Q: The target is a phycobilisome protein from Bacillaceae: MIDIGKKYEEVISRSVKEIFVKYPELDEKFGERGRQKCYEDNVYHFQYLETSAGLGSAKVFTDYALWLNSVLVSRGMSTDHLIDNFRSIITALEAHPEVENGDKFTDHLHQAIYALEESDGTEEVDRPSL

The starting binder is a nanobody: QVQLQESGGGLVQAGGSLRLSCAASGNISGILAMGWYRQAPGKEREFVAGIALGLTFYADSVKGRFTISRDNAKNTVYLQMNSLKPEDTAVYYCAAYDSDENYLYWGQGTQVTVSS

A model of the two together, with the target as the first chain:
């Protein structure tokens, strides 16, 4: 099994850094544990990006994103934080053209952002079955 | 190399049910995801359902009617298809994504025909 955190370490680290630059209050509120959790969440994002690209279906990533947002919102997080996380990944991928499937990742991230923006005002999201 | 063997297709009346199976064999240690696709005559192959990392995913057209599941001990995925409609008529393909190889393996397909 490939270690996704190691494979995408530079892109993930860049995305996490940018999140905390934009939202410094998260560092004050949650400290190092919050940074570690953010990093772990981005590892999961890349696991599903790789799966979505490998299966050739943006639906895989967009359903993951909608499910994750419903979990995060139920815990008091803003949908905007997840959207900004995905935007930070897109920006980081632009800086890392050596990443295999980076174009597919970017496309699927855009589709997820669009889906999140549409759901924020209209519909409840059913989670994918476990 | 990974080999995928589909089974369970056939002819069924509208409203009926079928269960498709796909057994994976060979070097499967890198398989991250498995799924089902279908292709109707004159149409592009489309995603139907997938299973990865403990989550399942469905095309909108089959949600609530189809259920994907995996038996890890047998390295087999299943597609339970209920409330079948003539529009579900297609060749159904199993696929397996190997993340170590960054490669998508395909089965040979099984025909599902739903008569009205």
């Amino acid at each position: 099994m490939i270690d996704i955190g190691k494979k995408y370490e530079e892109v993930i680290s860049r995305s996490v850094k940018e999140i905390f630059v934009k939202y410094p209050e998260l560092d004050e509120k949650f400290g190092e544990r919050g940074r570690q959790k953010c990093y772990e969440d981005n590892v999961y994002h890349f696991q599903y990006l790789e799966t979505s690209a490998g299966l050739g279906s943006a639906k895989v990533f967009t359903d993951y994103a909608l499910w994750l947002n419903s979990v995060l919102v139920s815990r008091g997080m803003s949908t905007d934080h997840l959207i900004d996380n995905f935007r930070s990944i897109i920006t980081a991928l632009e800086a890392h053209p050596e990443v295999e499937n980076g174009d597919k990742f970017t496309d699927h991230l855009h589709q997820a952002i669009y889906a999140l923006e549409e759901s924020d005002g209209t519909e409840e999201v059913d989670r994918p079955s476990l | 190399q990974v080999q995928l063997q589909e089974s369970g297709g056939g002819l069924v009346q509208a409203g009926g049910s079928l269960r498709l199976s796909c057994a994976a064999s060979g070097n499967i240690s890198g398989i991250l995801a498995m799924g089902w696709y279908r292709q109707a005559p004159g149409k592009e192959r489309e995603f139907v359902a997938g299973i990865a990392l403990g989550l399942t995913f469905y095309a909108d057209s089959v949600k609530g009617r189809f259920t994907i599941s995996r038996d890890n001990a047998k390295n087999t995925v299943y597609l339970q298809m209920n409330s079948l409609k003539p529009e579900d008529t297609a060749v159904y393909y199993c696929a397996a994504y190997d993340s170590d190889e960054n490669y998508l393996y395909w089965g040979q397909g099984t025909q599902v025909t739903v008569s009205s």

With each chain numbered sequentially, where do they meet?

A: Mostly along the target's helices. Binder Leu32, Ala33, Leu53, Leu55 and Tyr97 cover target Gln47, Tyr48, Glu50, Thr51, Gly54 and Leu55. All structures and changes in binding described here are predicted, not measured.

Q: Would Leu55Ile in the binder's CDR2 loosen its hold on the target?

A: Yes, the predicted hold is far weaker. Leucine rests against target Tyr48 and Leu130, whereas the isoleucine design cannot be placed reliably. Branching nearer the backbone may fit this loop poorly. The starting design remains the reference, the best so far, on which replacements are made.

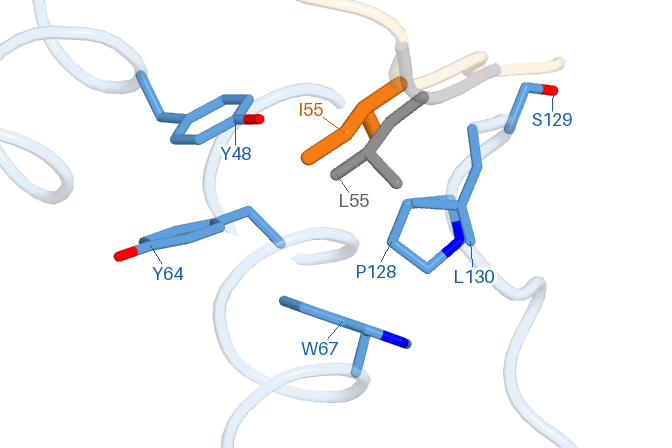
Leu55Ile, with the old side chain gray, the new one orange and target residues, including Tyr48 and Leu130, blue. Throughout, dashed lines are the polar contacts of just the one model drawn; a bond that most other predictions lack is treated as absent in the text.

Q: Does Ala52Ser in CDR2 give the target a stronger partner than the reference?

A: Yes, a stronger partner is predicted, and it becomes the reference. Alanine only grazes target Tyr48 and Thr51. Serine packs against Thr51 and hydrogen-bonds to it, adding a backbone hydrogen bond with Tyr48. Its small hydroxyl plausibly suits the polar threonine.

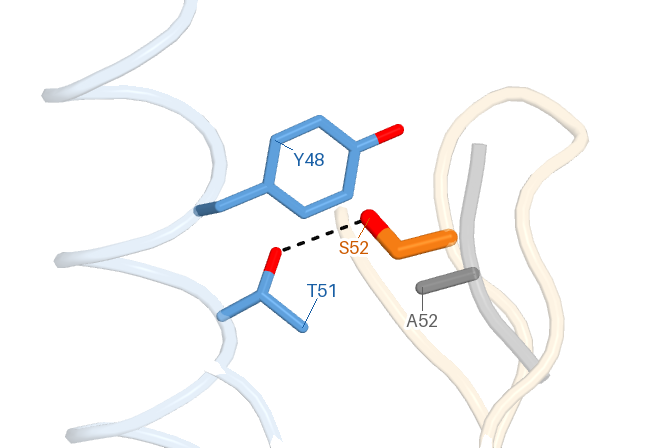
Ala52Ser beside target Tyr48 and Thr51.

Q: How does binding shift, if at all, with Ser29Val, Leu32Ala and Ala33Val in CDR1?

A: Predicted binding falls sharply. In the reference, Ser29 skims target Met1 and Ile2, Leu32 meets target Glu50, and Ala33 meets target Leu55. No trustworthy arrangement emerges for this design, and no single replacement can be blamed.

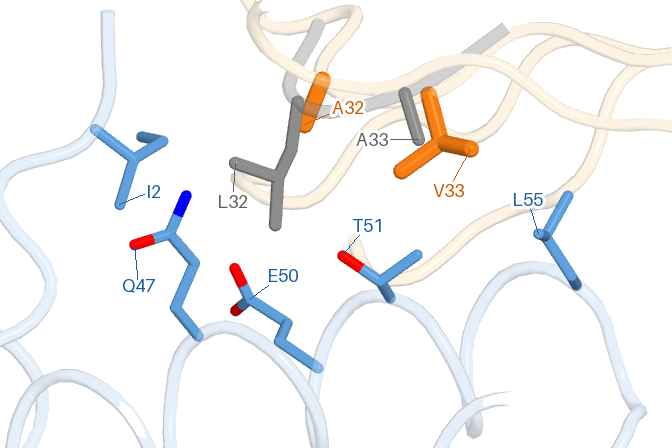
Ala33Val and Leu32Ala near target Glu50, Thr51 and Leu55.

Q: Would Ala59Glu in CDR2, with Tyr97His and Asn102Lys in CDR3, compromise the hold?

A: Yes, severely, according to the prediction. Ala59 hardly reaches target Lys59, but Tyr97 lies against target Glu50 and Gly54, and Asn102 hydrogen-bonds to target Glu100 and Asn101. Disturbing those contacts may be costly, though the new binding geometry is too uncertain to tell.

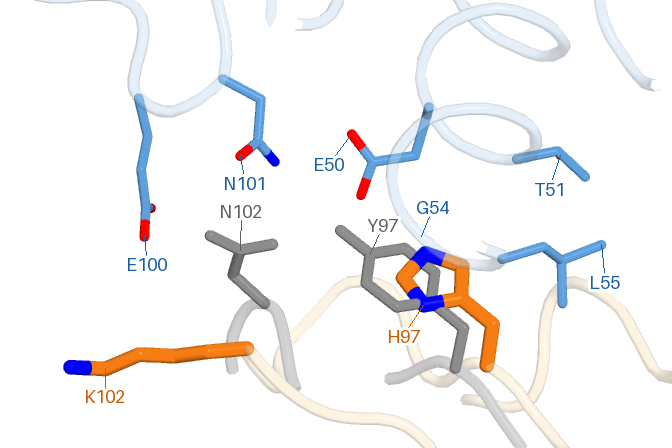
Tyr97His and Asn102Lys with target Glu50, Gly54, Glu100 and Asn101.

Q: Does Tyr58Lys in CDR2 make a stronger partner?

A: Yes, it is modelled as stronger and becomes the reference. Both side chains merely brush target Lys59 and Asp63, but lysine also approaches target Asp126, while binder Asp100 gains packing against target Ile2. A positive charge may suit the nearby aspartates, although these contacts are faint.

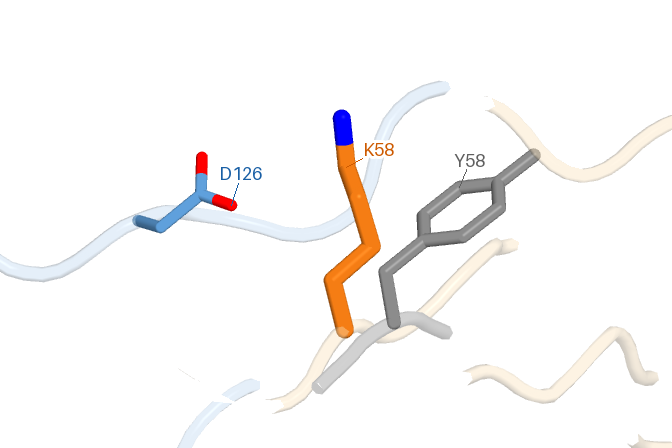
Tyr58Lys near target Asp126.

Q: How does binding shift with Leu55Ile on this reference?

A: Computed binding drops steeply. Leucine touches target Tyr48, Trp67, Pro128 and Leu130, and isoleucine keeps only Tyr48. Binder Ser52 also loses its backbone hydrogen bond with Tyr48, and Asp100 its contact with target Ile2, suggesting that the altered shape unsettles other positions.

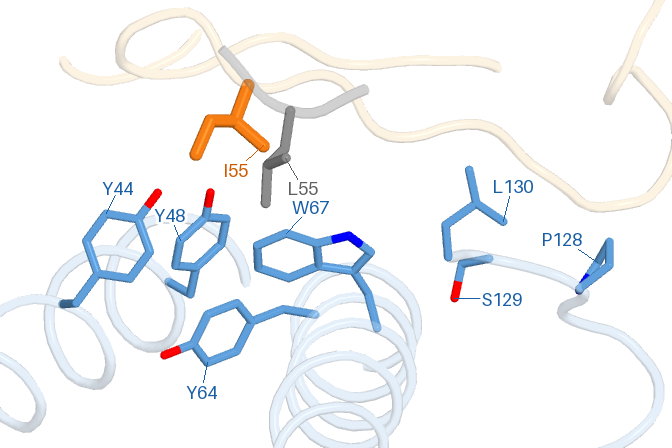
Leu55Ile among target Tyr48, Trp67, Pro128 and Leu130.

Q: Would Ser99Thr in CDR3 weaken the hold?

A: Unlikely; the hold is expected to tighten, making this the reference. Serine has a backbone hydrogen bond with target Lys7. Threonine instead packs against target Met1 and hydrogen-bonds to target Glu50, probably because it offers both a hydroxyl and an extra methyl group.

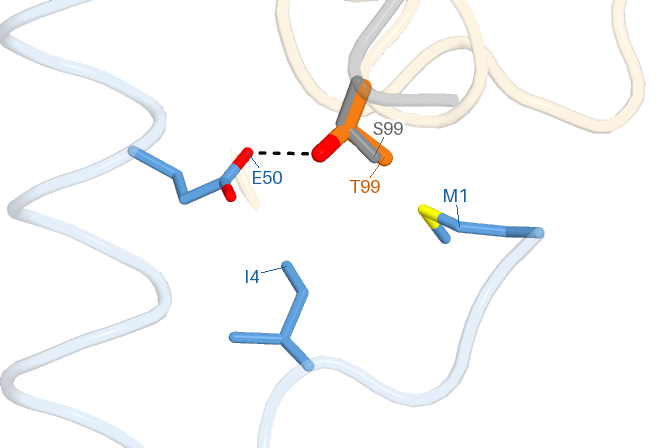
Ser99Thr with target Met1, Ile4 and Glu50.

Q: With Thr99 in place, does Leu55Ile offer a stronger partner?

A: No, a much weaker one is predicted. The side chain keeps target Tyr48 and trades Pro128 for Leu130. Binder Leu32 and Thr99 gain target Ile2, and Tyr97 bonds to target Asn101. However, binder Ser29 and Leu32 lose target Met1, and Ser52 again loses its bond with Tyr48. Those losses may outweigh the gains.

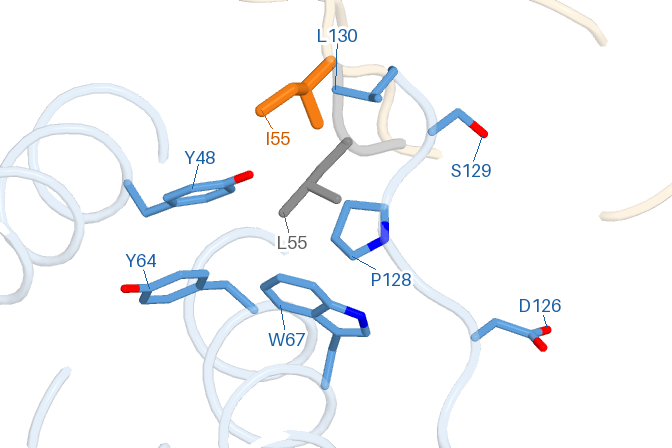
Leu55Ile beside target Tyr48, Pro128 and Leu130.

Q: Which way, if any, does Thr56Leu in CDR2 move binding?

A: Far downward, in the prediction. Threonine scarcely meets target Ser129. Leucine settles against target Pro128, but binder Leu55 loses that proline, and Ser29 and Leu32 lose target Met1. New contacts from Thr99 to target Ile2 and Lys7 apparently do not compensate.

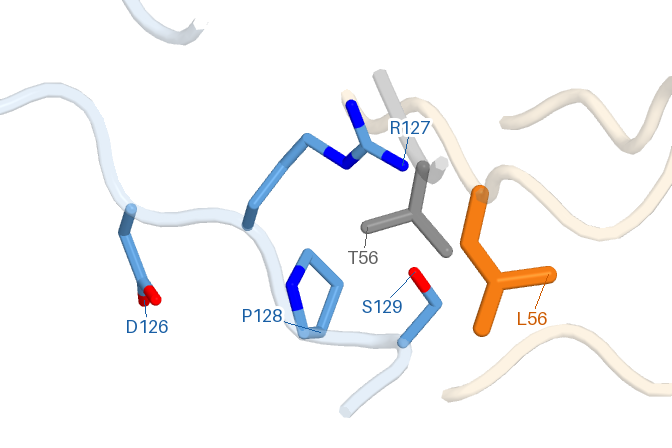
Thr56Leu near target Pro128 and Ser129.

Q: Would Leu32Gln, Tyr97Arg and Thr99Val together compromise the hold?

A: Yes, the modelled hold suffers greatly. In the reference, Leu32 nestles among target Met1, Ile4, Glu50 and Thr51, Tyr97 covers target Gly54, and Thr99 touches Met1 and bonds to Glu50. Valine lacks the hydroxyl for such a bond, but this design has no dependable placement, and the effects cannot be separated.

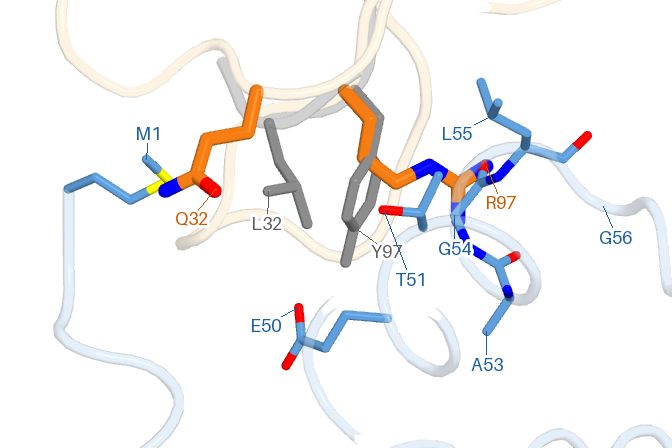
Tyr97Arg and Leu32Gln laid onto the earlier design's pose, near target Met1, Glu50, Thr51 and Gly54.

Q: Does Leu32Thr alone yield a stronger partner?

A: No, the computed partner is far weaker. Threonine keeps target Met1 but gives up Ile4, Glu50 and Thr51. Binder Ser29 and Thr99 also lose Met1, and binder Leu55 loses target Pro128. A shorter, more polar side chain seems unable to span this patch.

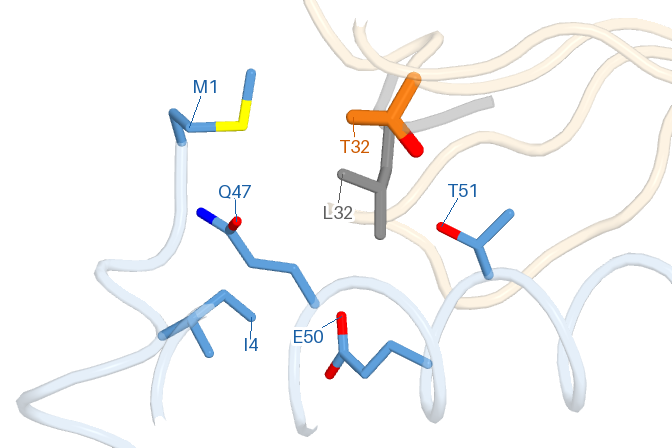
Leu32Thr with target Met1, Ile4, Glu50 and Thr51.

Q: How does binding shift with Leu53Pro, Leu55Ile and Thr56Leu together in CDR2?

A: Predicted binding rises, and this becomes the reference. Leu53 packs against target Gln47 and Tyr48, with a backbone hydrogen bond to the latter, whereas neither Pro53 nor Leu56 keeps a lasting contact. The binder repositions, with Ile55 against target Tyr48 and Thr51 instead of Tyr48 and Pro128. Binder Phe47 gains target Leu55, and Leu32 and Thr99 gain target Ile2, while Ser29 and Leu32 release target Met1 and Ser52 loses its bond with Tyr48.

Leu55Ile and Thr56Leu each fare badly alone. Proline restricts the backbone and may reshape the loop to accommodate them, but no design isolates its effect.

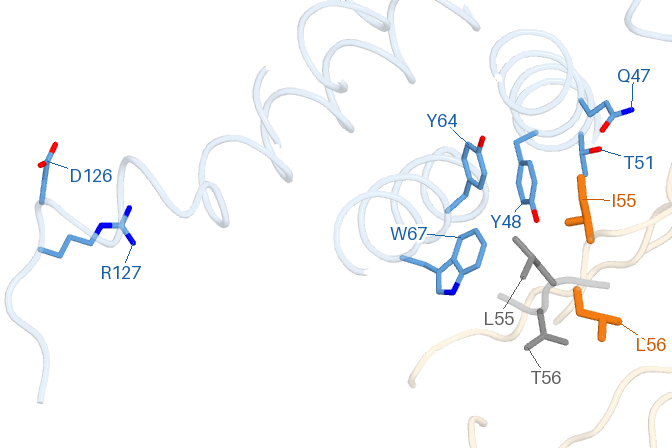
Leu55Ile and Thr56Leu with target Gln47, Tyr48 and Thr51.

Q: Would Gly30Tyr in CDR1 loosen the hold?

A: Unlikely; the expected hold is about the same, so the reference stands. Either residue only skims target Ile2. Binder Leu56 gains target Ser129 and Leu130, Asn102 switches its hydrogen bond from target Asn101 to Lys7, and Tyr97 loses its bond to target Glu50. These changes may cancel out.

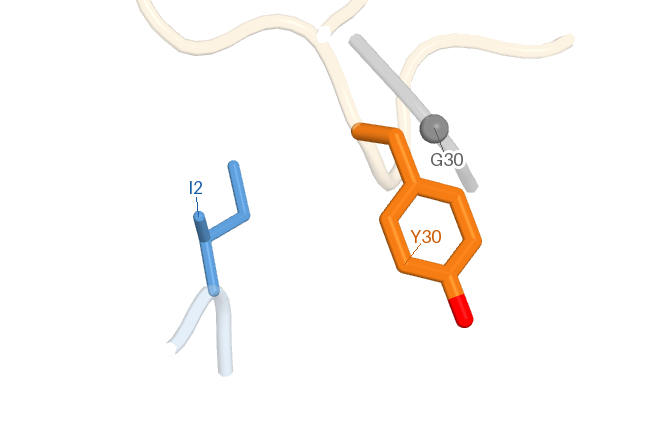
Gly30Tyr beside target Ile2.

Q: Does Ile31Gln in CDR1 give the target a stronger partner?

A: No, a far weaker one is predicted. Isoleucine lightly brushes target Ile2, while glutamine lies against target Met1 and the binder moves. Binder Ala33, Ser52 and Phe57 gain target Thr51, Tyr48 and Tyr64, respectively, but Leu32 loses target Ile2, Ile4 and Glu50, which probably matters more.

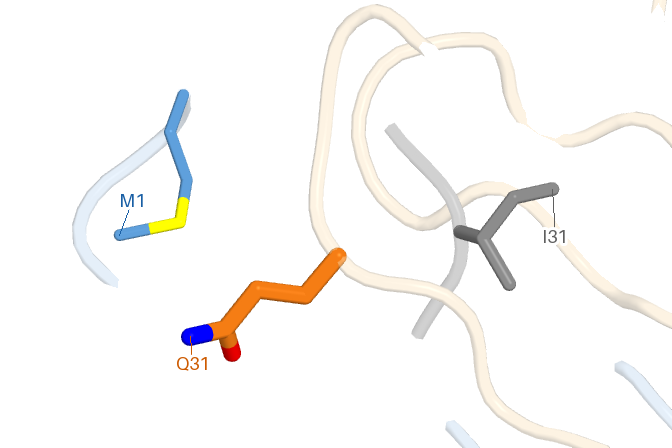
Ile31Gln near target Met1, with the old binder laid onto the new pose.

Q: How does binding respond to Thr99His?

A: Modelled binding falls a long way. Histidine keeps target Ile2 but loses threonine's hydrogen bonds with target Lys7 and Glu50. Binder Tyr97 also lets go of Glu50, and Leu32 of target Ile4. The ring may be too bulky for this polar network.

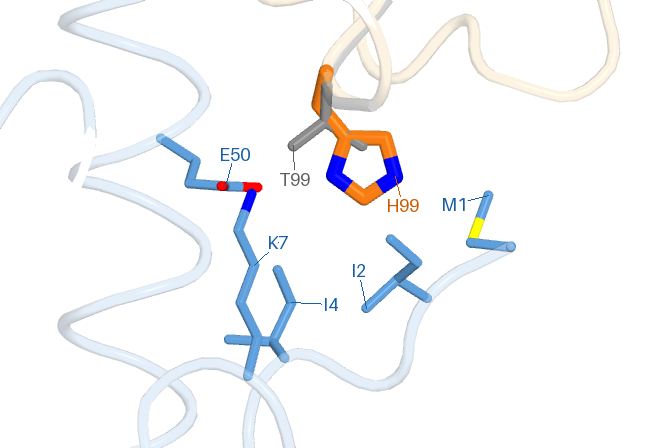
Thr99His among target Ile2, Ile4, Lys7 and Glu50.

Q: Which design comes out best overall?

A: The one carrying Ala52Ser, Leu53Pro, Leu55Ile, Thr56Leu, Tyr58Lys and Ser99Thr. It is predicted to bind far better than the start, with a confidently modelled interface: QVQLQESGGGLVQAGGSLRLSCAASGNISGILAMGWYRQAPGKEREFVAGISPGILFKADSVKGRFTISRDNAKNTVYLQMNSLKPEDTAVYYCAAYDTDENYLYWGQGTQVTVSS

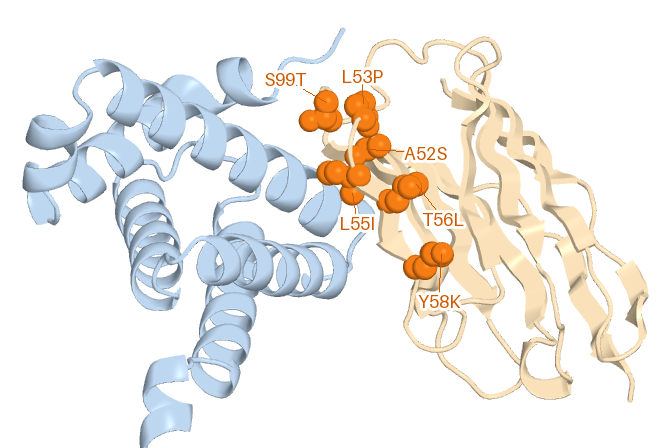
The final complex, with the target pale blue, the binder pale orange and side chains that differ from the start as orange spheres.

Q: What does this target want from a binder?

A: The predictions favor leucine at binder position 32, spanning target Ile2, Ile4 and Glu50, and small hydroxyl side chains at 52 and 99, the first bonding to target Thr51 and the second to Lys7 and Glu50. They also favor Lys58, and Pro53, Ile55 and Leu56 as a set.

Other binder residues support the modelled interface, though none is varied alone. Ala33, Tyr37 and Phe47 gather around target Leu55, Phe57 covers target Lys59 and Val60, and Asp60 forms a salt bridge with that lysine. Tyr97 hydrogen-bonds to target Glu50 and, like Asn102, to target Asn101.

The predictions discourage shortening binder Leu32, placing glutamine at 31 or histidine at 99, and making Leu55Ile or Thr56Leu alone.